# Nanobody edits against the bacterial protein ElaA

How does a small binder hold a surface that is greasy and charged at once? That is the problem at this site on ElaA, a bacterial protein. One helix offers Asp25, Val26, Phe27, Val29 and Glu30, so acidic groups sit among oily ones. Nearby loops add Val80, Leu81, Val82 and Leu120, with Phe123 on a neighboring helix, while Arg87 brings a positive charge. A binder must bury the oily parts without leaving the charged ones unanswered.

The binder is a nanobody, which makes contact mostly through three loops, CDR1, CDR2 and CDR3. Structures and outcomes here are all computed, never measured in a laboratory, so whether any design really binds is unknown. Residues are numbered sequentially along each chain shown.

Target, ElaA: MQWQSRRFSELSASTLYQLLRLRVDVFVVEQQCAYPELDGKDCHPDARHLLAYNDAGDLLAYARLLPPGLSYAEPSIGRVLVNPAFRQHGTGKALMKQAISLCQQYWPHQAIKIGAQEYLSSFYHALGFVAVSDMYLEDDIPHVDMLLSQQ

Starting nanobody: QVQLVESGGGLVQAGGSLRLSCAVSGRTVNSYLSGWFRQAPGKEREFVATITARLGNTLYADSVKGRFTISRDTAKNMVFLQMNSLKIEDTALYYCAVAFGPGVLPLDDEEAYAYWGQGTQVTVSS

Backbone model:
């Protein structure tokens, strides 16, 4: 598995189109949820686009890493997805471990915040995240905010 | 709440065919993933096939690829598994499973699925 973490300005048009198409296919088309998925945060100079590729160059997984103060007071990991077009084992855990490591490198001495689907709480808890909100609905799907304390 | 009801299981001779159905009720919003898992006696539950709701991306376990076809009827909120060229080793309890939102887990991981049916038995005889 090959990892890339890119600022917006470092993405080629081809790569940017590929990752945004994947996000829109998953979060808008598959969920049948019309909303501005391109929310203006992608082009923030400190935002990072974390991409996972197989040896054939297929995009397997993606996450967006946002600096403190942009979505939350804490740095955050969002737009987390595994590409439904490809078979893969353990990719989501590897993606989150890489995302956490990069957030700690880019924004040291800070907690990391996520908005997690509630039924995945055990997965995130195994990575060290702890729930910090009551359950809420986003697009009729139960969510909870979770926080990974600074190390 | 959300309920999944499998049907279409039964006894079939090796080489035969069977079609499983899964009806999803209690929620009208689209399932992101609809999949099938199976568990033979004394074995761990294993992935069989999955399909996404709108774009129809499919994934199959290697052991069933080319023999099984997953499909869905979006209007009826149903998922199907067409099983052809059945083998004795396909004997198992078959579960339908869904996730309503995209997740971080691989599509062949049972933890990627939030809701499960009770299962329907498929028995393949020689």
């Amino acid at each position: 598995m090959q990892w890339q973490s890119r600022r917006f300005s470092e993405l080629s048009a081809s790569t940017l189109y590929q990752l945004l198409r994947l996000r829109v296919d998953v979060f808008v088309v598959e969920q049948q949820c019309a909303y501005p998925e391109l929310d203006g945060k992608d082009c923030h100079p400190d935002a990072r686009h974390l991409l996972a590729y197989n040896d054939a160059g297929d995009l397997l997984a993606y996450a967006r890493l946002l600096p403190p103060g942009l979505s939350y007071a804490e740095p955050s990991i969002g737009r987390v997805l595994v590409n439904p077009a490809f078979r893969q084992h353990g990719t989501g855990k590897a993606l989150m471990k890489q995302a956490i490591s990069l957030c700690q490198q880019y924004w040291p001495h800070q907690a990391i915040k996520i908005g997690a689907q509630e039924y995945l709480s055990s997965f995130y808890h195994a990575l060290g995240f702890v729930a910090v909100s009551d359950m809420y609905l986003e697009d009729d799907i139960p969510h909870v905010d979770m926080l990974l304390s600074q190390q | 709440q959300v309920q999944l009801v499998e049907s279409g299981g039964g006894l079939v001779q090796a080489g035969g065919s069977l079609r499983l159905s899964c009806a999803v009720s209690g929620r009208t919003v689209n399932s992101y993933l609809s999949g099938w898992f199976r568990q033979a006696p004394g074995k761990e539950r294993e992935f069989v096939a999955t399909i996404t709701a709108r774009l129809g991306n499919t994934l199959y376990a290697d052991s069933v690829k080319g023999r099984f076809t997953i499909s869905r009827d979006t209007a009826k909120n149903m998922v199907f598994l067409q099983m052809n060229s059945l083998k004795i080793e396909d004997t198992a309890l078959y579960y339908c499973a869904v996730a309503f939102g995209p997740g971080v887990l691989p599509l062949d991981d049972e933890e990627a699925y939030a809701y499960w049916g009770q299962g329907t038995q498929v028995t393949v005889s020689s």

In the starting model, the binder's Leu55 in CDR2 lies against the target's Asp25, Val29 and Glu30. In CDR3, Val104 and Leu105 meet the oily loops, and Asp108 forms a salt bridge with Arg87. Each trial below changes the incumbent, meaning the best design so far, which at first is this one.

## S31T/A53Q/P102T

What happens when CDR1 takes S31T, CDR2 takes A53Q and CDR3 takes P102T, all together?

Prediction: the trio is computed to be neutral, about level with the incumbent, which stays unchanged. Pro102 loses its packing against the target's Val26, Phe27 and Gln31 and its backbone hydrogen bond to Gln117; Thr102 makes only light contacts there. Gln53 keeps the backbone hydrogen bond to Glu30 that Ala53 made, and Thr31 adds just a light touch on Glu30. Small gains elsewhere, such as the binder's Phe47 against Arg87, may offset the losses.

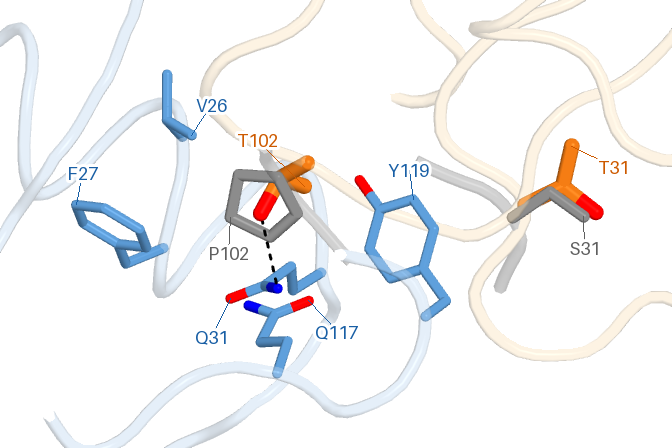
Close-up of P102T and S31T, with the old side chains gray, the new ones orange, and the target's Val26, Phe27, Gln31, Gln117 and Tyr119 blue. Dashes in these pictures mark polar contacts in a single prediction; a bond that most other predictions lack is treated as absent in the text.

## N30L/A112L

Can leucine serve at two loop positions at once, through N30L in CDR1 and A112L in CDR3?

Prediction: this pair is predicted to bind worse, and neither edit is kept. Asn30 rests against the target's Gln32, and Ala112 makes a backbone hydrogen bond to Tyr119. With both leucines in place, the model finds no dependable arrangement, so the new contacts cannot be read. An oily side chain is probably a poor partner for polar Gln32, but the trial does not separate the two edits.

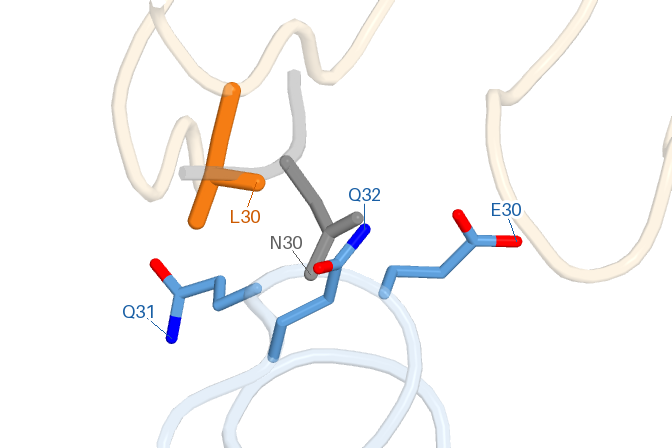
Close-up of N30L beside the target's Glu30, Gln31 and Gln32.

## N30S/G101Y/P102T

What if CDR1 takes N30S while CDR3 takes G101Y and P102T?

Prediction: the combination is predicted to strengthen binding, and all three edits enter the incumbent. Ser30 touches Gln32 only lightly, where Asn30 had packed against it. Gly101 had brushed several target residues; Tyr101 now makes a backbone hydrogen bond to Tyr119. Thr102 gives up proline's packing but makes a backbone hydrogen bond to Gln31. The binder's Asp62 also loses its salt bridge with Arg87, so the gain is not a simple tally of contacts. Tyrosine brings a large aromatic surface that glycine lacks, which may help, though this trial alone cannot assign the credit.

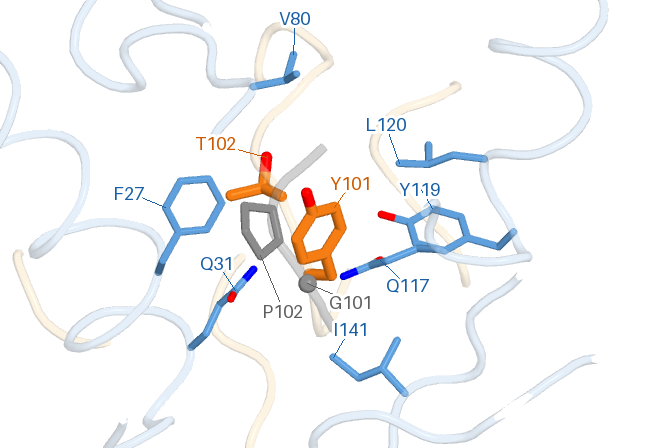
Close-up of P102T and G101Y near the target's Phe27, Gln31, Val80, Gln117, Tyr119, Leu120 and Ile141.

## L55S/D108N

Can smaller or uncharged polar groups stand in, with L55S in CDR2 and D108N in CDR3?

Prediction: this pair is computed to be strongly unfavorable, and the incumbent stands. Leu55 covers the target's Asp25, Val29 and Glu30, while Asp108 holds Arg87 through a salt bridge and also lies against Gln88. No reliable pose emerges for the edited design. A likely reason is that serine covers less oily surface and asparagine has no charge to offer Arg87, but the two effects are not separated.

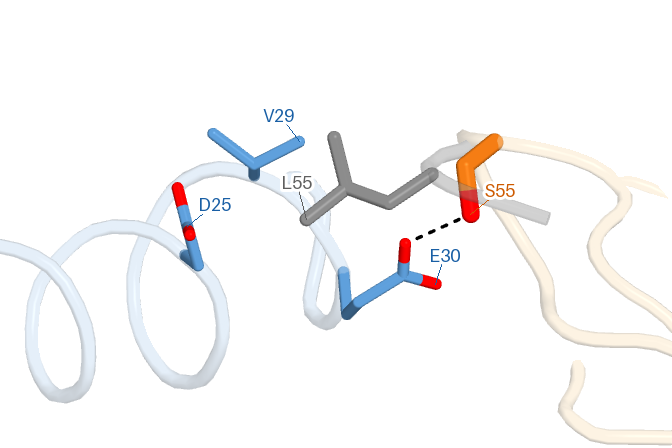
Close-up of L55S beside the target's Asp25, Val29 and Glu30.

## S30N/R54G/L105I

What follows from S30N in CDR1, R54G in CDR2 and L105I in CDR3?

Prediction: together they are predicted to weaken binding, so none is adopted. Arg54 had packed against the target's Val29, Glu30 and Gln32 and hydrogen-bonded to Gln32; Gly54 keeps only the backbone hydrogen bond to Glu30. Asn30 touches Gln32 as lightly as Ser30 did, and Ile105 still meets Leu120 and Phe123. The clearest local loss is therefore at position 54, where glycine has no side chain to cover the helix, though the trial does not prove that this edit is the cause.

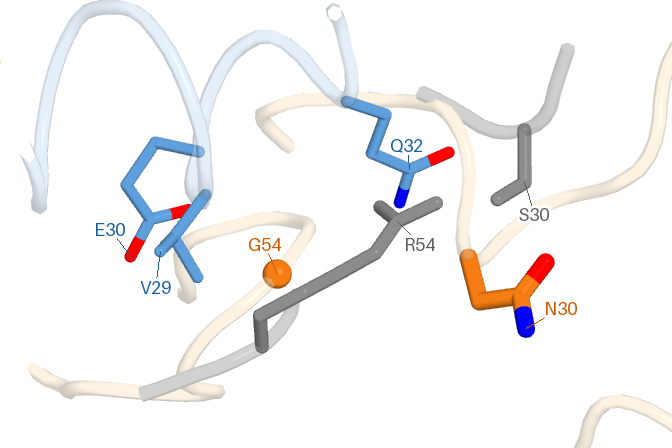
Close-up of R54G and S30N near the target's Val29, Glu30 and Gln32.

## T52H/G103L/V104H

Can larger side chains be fitted in, with T52H in CDR2 and G103L and V104H in CDR3?

Prediction: a large loss is predicted, and the incumbent is retained. Thr52 hydrogen-bonds to the target's Glu30 and packs against it, Gly103 pairs backbone to backbone with Val82, and Val104 sits against Val80, Leu120 and Phe123. The edited complex has no trustworthy pose. All three replacements are bulkier, which may crowd the interface, but their shares of the loss are unknown.

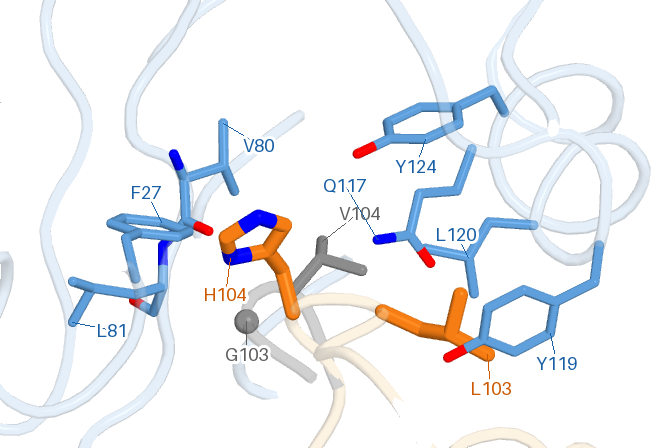
Close-up of V104H and G103L, laid onto the earlier design's pose, near the target's Phe27, Val80, Leu81, Gln117, Tyr119, Leu120 and Tyr124.

## G103F/E111D

Does a large aromatic group help in CDR3, when G103F is joined by E111D?

Prediction: the pair is computed to be unfavorable, and neither edit goes forward. Phe103 actually gains packing against the target's Val26, Glu30 and Pro84 while keeping the backbone pairing with Val82. Asp111 touches the target only lightly, as Glu111 did. Meanwhile Tyr32 and Thr52 lose their packing on Glu30, and Arg54 loses its hydrogen bond to Gln32. Perhaps the bulky ring displaces neighboring contacts worth more than those it adds.

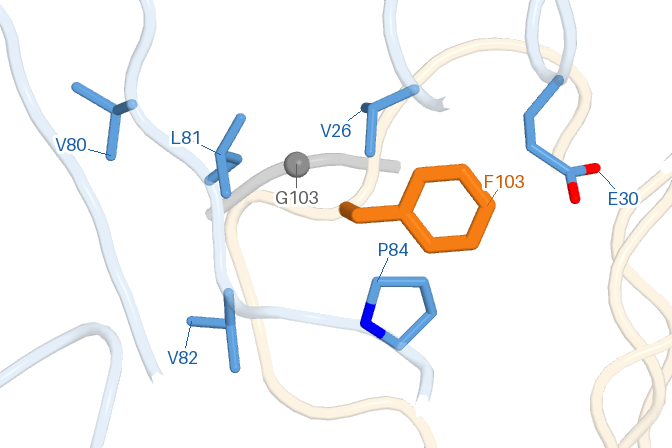
Close-up of G103F among the target's Val26, Glu30, Val80, Leu81, Val82 and Pro84.

## Y101L/L105F

What if CDR3 trades an aromatic group for an aliphatic one with Y101L, and does the reverse with L105F?

Prediction: the swap is predicted to be very harmful, and the incumbent does not change. Tyr101 makes a backbone hydrogen bond to the target's Tyr119, and Leu105 packs against Leu120 and Phe123. The model cannot place the edited loop dependably. Leucine lacks tyrosine's aromatic ring, a plausible cost, but the change at 105 may contribute too.

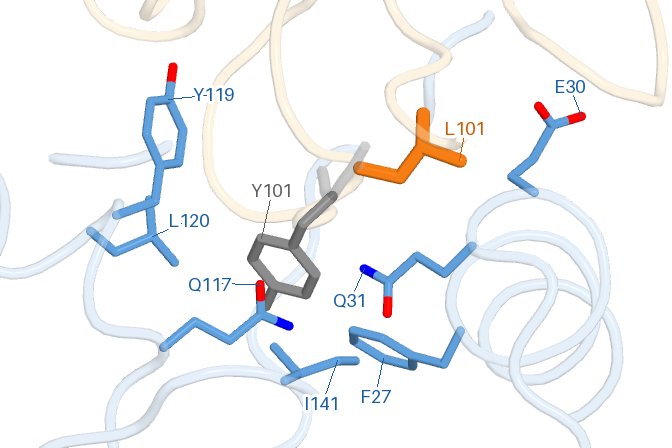
Close-up of Y101L near the target's Phe27, Glu30, Gln31, Gln117, Tyr119, Leu120 and Ile141.

## L55A/D108Y

Does a small oily residue suffice in CDR2, as L55A, when CDR3 also takes D108Y?

Prediction: this pair is predicted to bind far worse, leaving the incumbent in place. Leu55 covers the target's Asp25, Val29 and Glu30, and Asp108 forms the salt bridge with Arg87. No pose of the variant is firm enough to interpret. Alanine is oily but short, and tyrosine carries no negative charge for Arg87; either shortfall could matter.

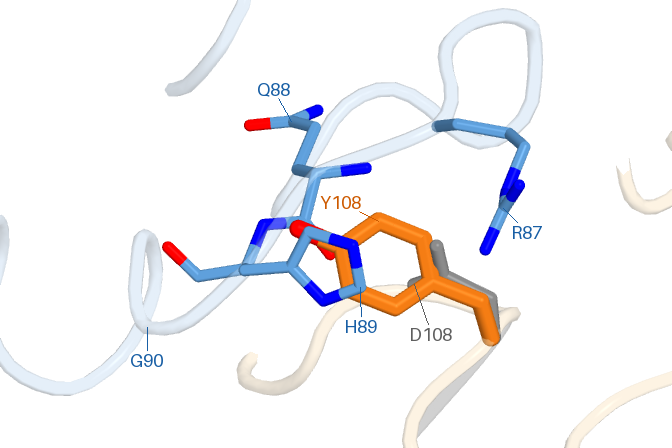
Close-up of D108Y, laid onto the earlier design's pose, near the target's Arg87, Gln88, His89 and Gly90.

## Y101S

What does the tyrosine in CDR3 contribute, if Y101S is the only edit?

Prediction: the edit is computed to be highly unfavorable and is dropped. Tyr101's listed contact is a backbone hydrogen bond to the target's Tyr119, which serine could in principle also make. That contact alone therefore does not explain the loss. The missing aromatic bulk is a likelier cause, although the edited complex has no reliable pose to confirm it.

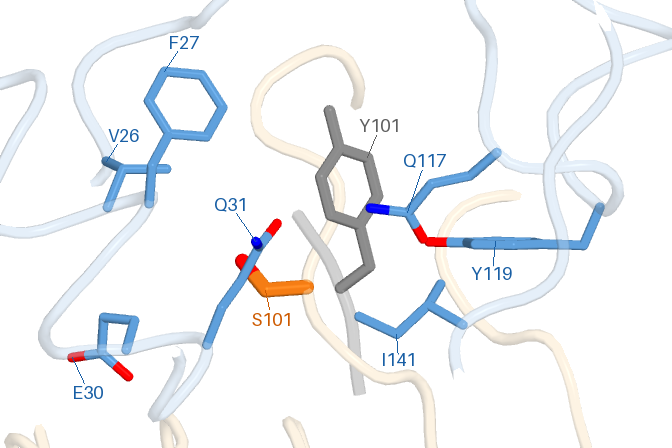
Close-up of Y101S near the target's Val26, Phe27, Glu30, Gln31, Gln117, Tyr119 and Ile141.

## Y101G

And if the side chain is removed altogether, with Y101G alone?

Prediction: a large loss in binding is predicted, so Tyr101 remains. As with serine, the backbone hydrogen bond to the target's Tyr119 could survive in principle, yet no clear pose is found. The starting design also has glycine here, but beside Pro102 and with Asn30. This single edit thus isolates Tyr101's value alongside Ser30 and Thr102, and its large side chain is the probable source.

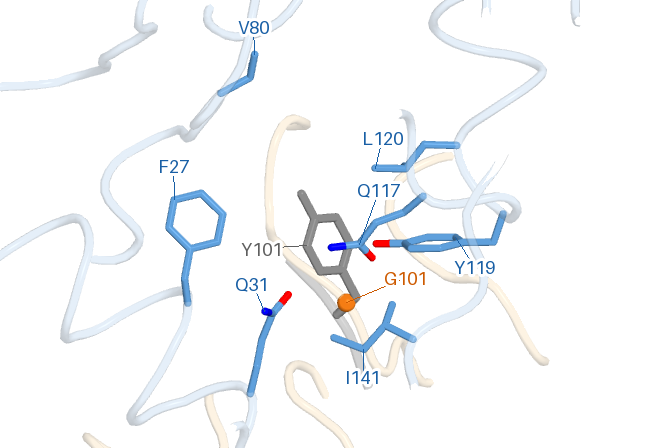
Close-up of Y101G near the target's Phe27, Gln31, Val80, Gln117, Tyr119, Leu120 and Ile141.

## T52K

Would a positive charge in CDR2, from T52K, suit the acidic helix?

Prediction: the edit is predicted to be severely harmful, and Thr52 stays. Thr52 both hydrogen-bonds to the target's Glu30 and packs against it. Lysine has the opposite charge to Glu30, so attraction might seem likely, but the model settles on no dependable pose. The contacts do not explain why. Lysine's greater length may be a poor fit where compact threonine is accommodated.

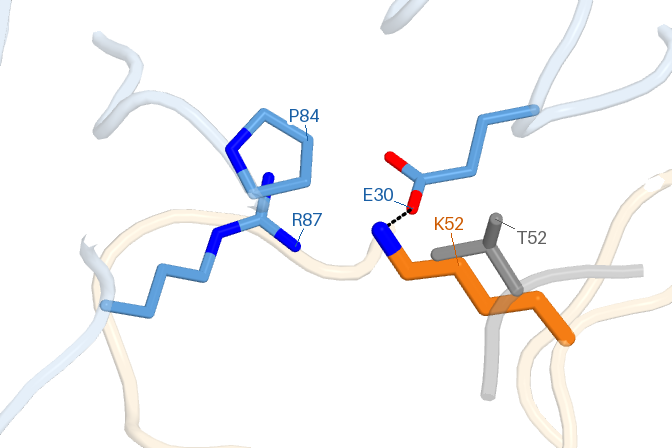
Close-up of T52K near the target's Glu30, Pro84 and Arg87.

## S34A

Can a residue that does not meet the target still matter, as tested by S34A in CDR1?

Prediction: the edit is computed to be favorable, and Ala34 joins the incumbent. Neither Ser34 nor Ala34 has a steady contact with the target, so any effect must be indirect. Elsewhere, Ser30 gains a backbone hydrogen bond to Gln32, and Phe100 packs against Gln31 and Tyr119. Against that, Tyr32 loses its packing on Glu30 and Arg54 its hydrogen bond to Gln32. Alanine is less polar and slightly smaller, which may suit the binder's own packing, but the contacts do not settle the reason.

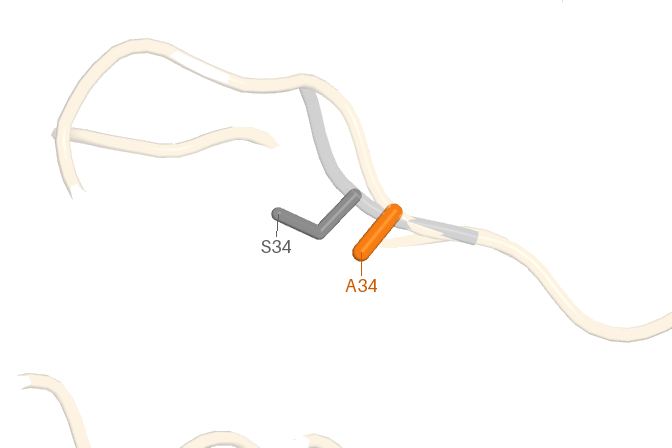
Close-up of S34A, with no target residue close enough to be drawn.

## S31T

What does one extra methyl group do in CDR1, when S31T is tried alone?

Prediction: the edit is predicted to be harmless but no improvement, so the incumbent keeps Ser31. Ser31 hydrogen-bonds to the target's Gln32, whereas Thr31 only grazes it. The near-equal outcome suggests that this hydrogen bond carries little weight in the prediction.

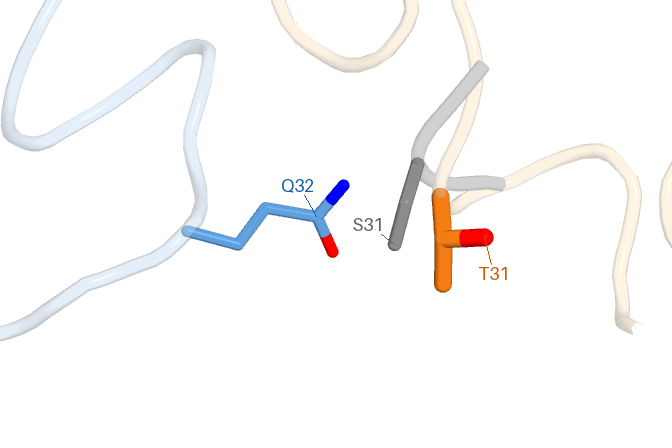
Close-up of S31T beside the target's Gln32.

## S31H/L55H/V104M

How does the interface take S31H in CDR1, L55H in CDR2 and V104M in CDR3 at once?

Prediction: the trio is predicted to weaken binding greatly, and it is set aside. Ser31 had hydrogen-bonded to the target's Gln32, Leu55 had covered Asp25, Val29 and Glu30, and Val104 had packed against Val80, Leu120 and Phe123. The new contacts are too uncertain to describe. Histidine is more polar than leucine, a plausible problem at position 55, but no single edit can be blamed.

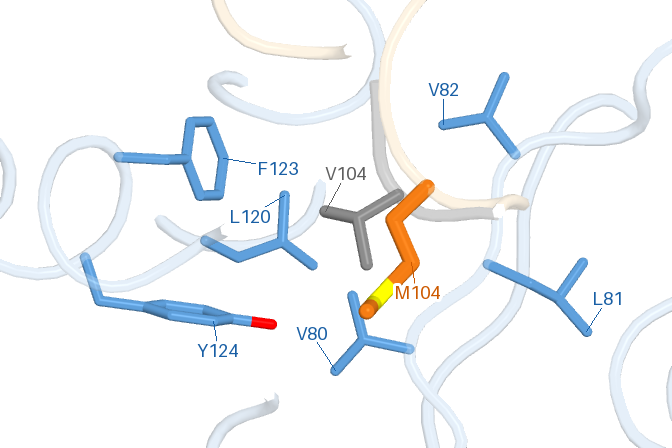
Close-up of V104M near the target's Val80, Leu81, Val82, Leu120, Phe123 and Tyr124.

## G103P

Can the CDR3 glycine give way to proline, with G103P on its own?

Prediction: this edit is computed to be very unfavorable, and Gly103 is retained. Pro103 keeps the backbone pairing with the target's Val82 and even adds packing against Val26, Phe27 and Leu81. Nearby, however, Phe100 loses its packing on Tyr119 and Thr102 its backbone hydrogen bond to Gln31. The added side chain probably disturbs the loop around it, so extra contact at one position does not ensure a better design.

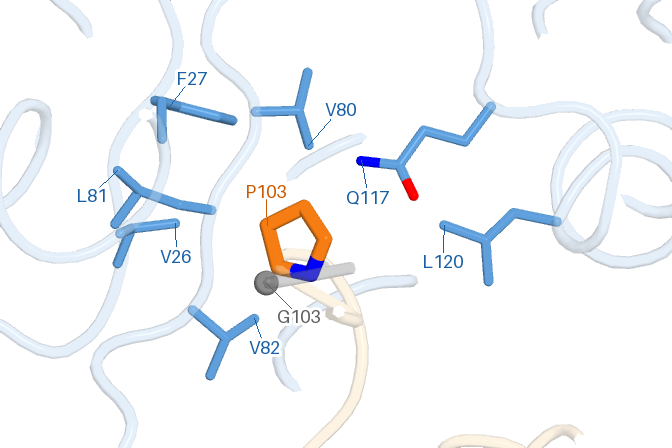
Close-up of G103P near the target's Val26, Phe27, Val80, Leu81, Val82, Gln117 and Leu120.

## N57T/V104T

What do two threonines offer, N57T in CDR2 and V104T in CDR3?

Prediction: the pair is predicted to bind better, and both edits are carried forward. Asn57 had touched the target's Glu30 and Pro84 only lightly; Thr57 packs against Pro84 and Ala85. Thr104 keeps valine's packing on Val80, Leu120 and Phe123, and its side chain adds a hydrogen bond to Val80's backbone. Threonine is close to valine in size but has a hydroxyl group, which may explain how it does both. The credit cannot be divided between the two positions.

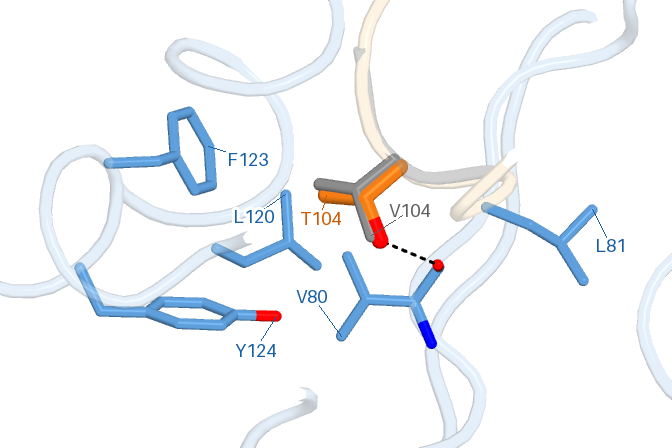
Close-up of V104T near the target's Val80, Leu81, Leu120, Phe123 and Tyr124.

## T102H/L107I/D108L

Can CDR3 absorb T102H, L107I and D108L together?

Prediction: a large loss is predicted, and the incumbent holds. Thr102 makes backbone hydrogen bonds to the target's Gln31 and Gln117 and packs against Tyr119 and Leu120. Leu107 packs against Pro84, and Asp108 forms the salt bridge with Arg87. The variant yields no interpretable pose. Leucine cannot replace aspartate's charge, a likely cost, though the other two edits may add to it.

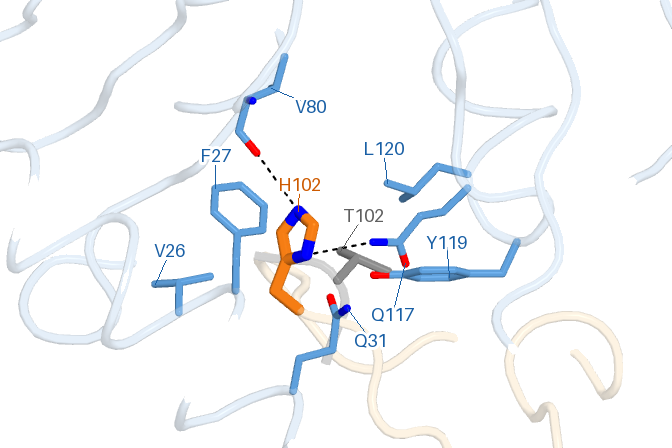
Close-up of T102H near the target's Val26, Phe27, Gln31, Val80, Gln117, Tyr119 and Leu120.

## The best design overall

The last incumbent is the best design overall, and it is predicted to bind far better than the starting nanobody. It carries N30S/S34A/N57T/G101Y/P102T/V104T.

Final nanobody: QVQLVESGGGLVQAGGSLRLSCAVSGRTVSSYLAGWFRQAPGKEREFVATITARLGTTLYADSVKGRFTISRDTAKNMVFLQMNSLKIEDTALYYCAVAFYTGTLPLDDEEAYAYWGQGTQVTVSS

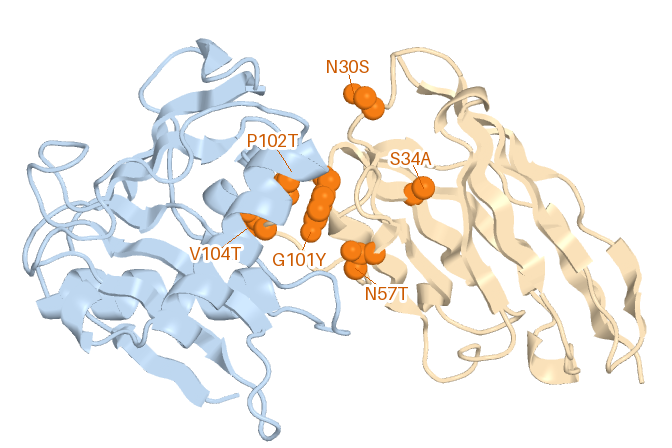
The whole final complex, with the target pale blue, the binder pale orange, and the side chains that differ from the start shown as orange spheres.

## What does this target want from a binder?

The predictions favor a binder whose CDR2 and CDR3 share the work. Against the acidic helix, they favor compact Thr52, which answers Glu30; lysine alone fails there, and histidine fails in company. Leu55 is best left as a sizable oily residue over Asp25, Val29 and Glu30: serine, alanine and histidine all appear in much weaker designs, though always beside other edits. Arg54 also seems worth keeping, on the evidence of one mixed trial.

In CDR3, the firmest lesson is Tyr101, since both serine and glycine alone bring large predicted losses. Gly103 is best left without a side chain: proline alone is very harmful, and phenylalanine and leucine appear only in losing combinations. Position 104 favors a compact residue that can meet Val80, Leu120 and Phe123. Threonine appears in a better design, while histidine and methionine appear in much worse ones, again with other edits.

Facing Arg87, the predictions favor a negative charge at Asp108. Asparagine, tyrosine and leucine all accompany large losses, but never alone. CDR1 is more forgiving at position 31, where threonine changes little, and S34A shows that a residue away from the target can still help.

What to avoid, then, is bulk at 103, loss of the aromatic group at 101, and trust in charge or contact number alone. Lysine opposite Glu30 and proline with added packing both look reasonable locally, yet both are predicted to bind far worse.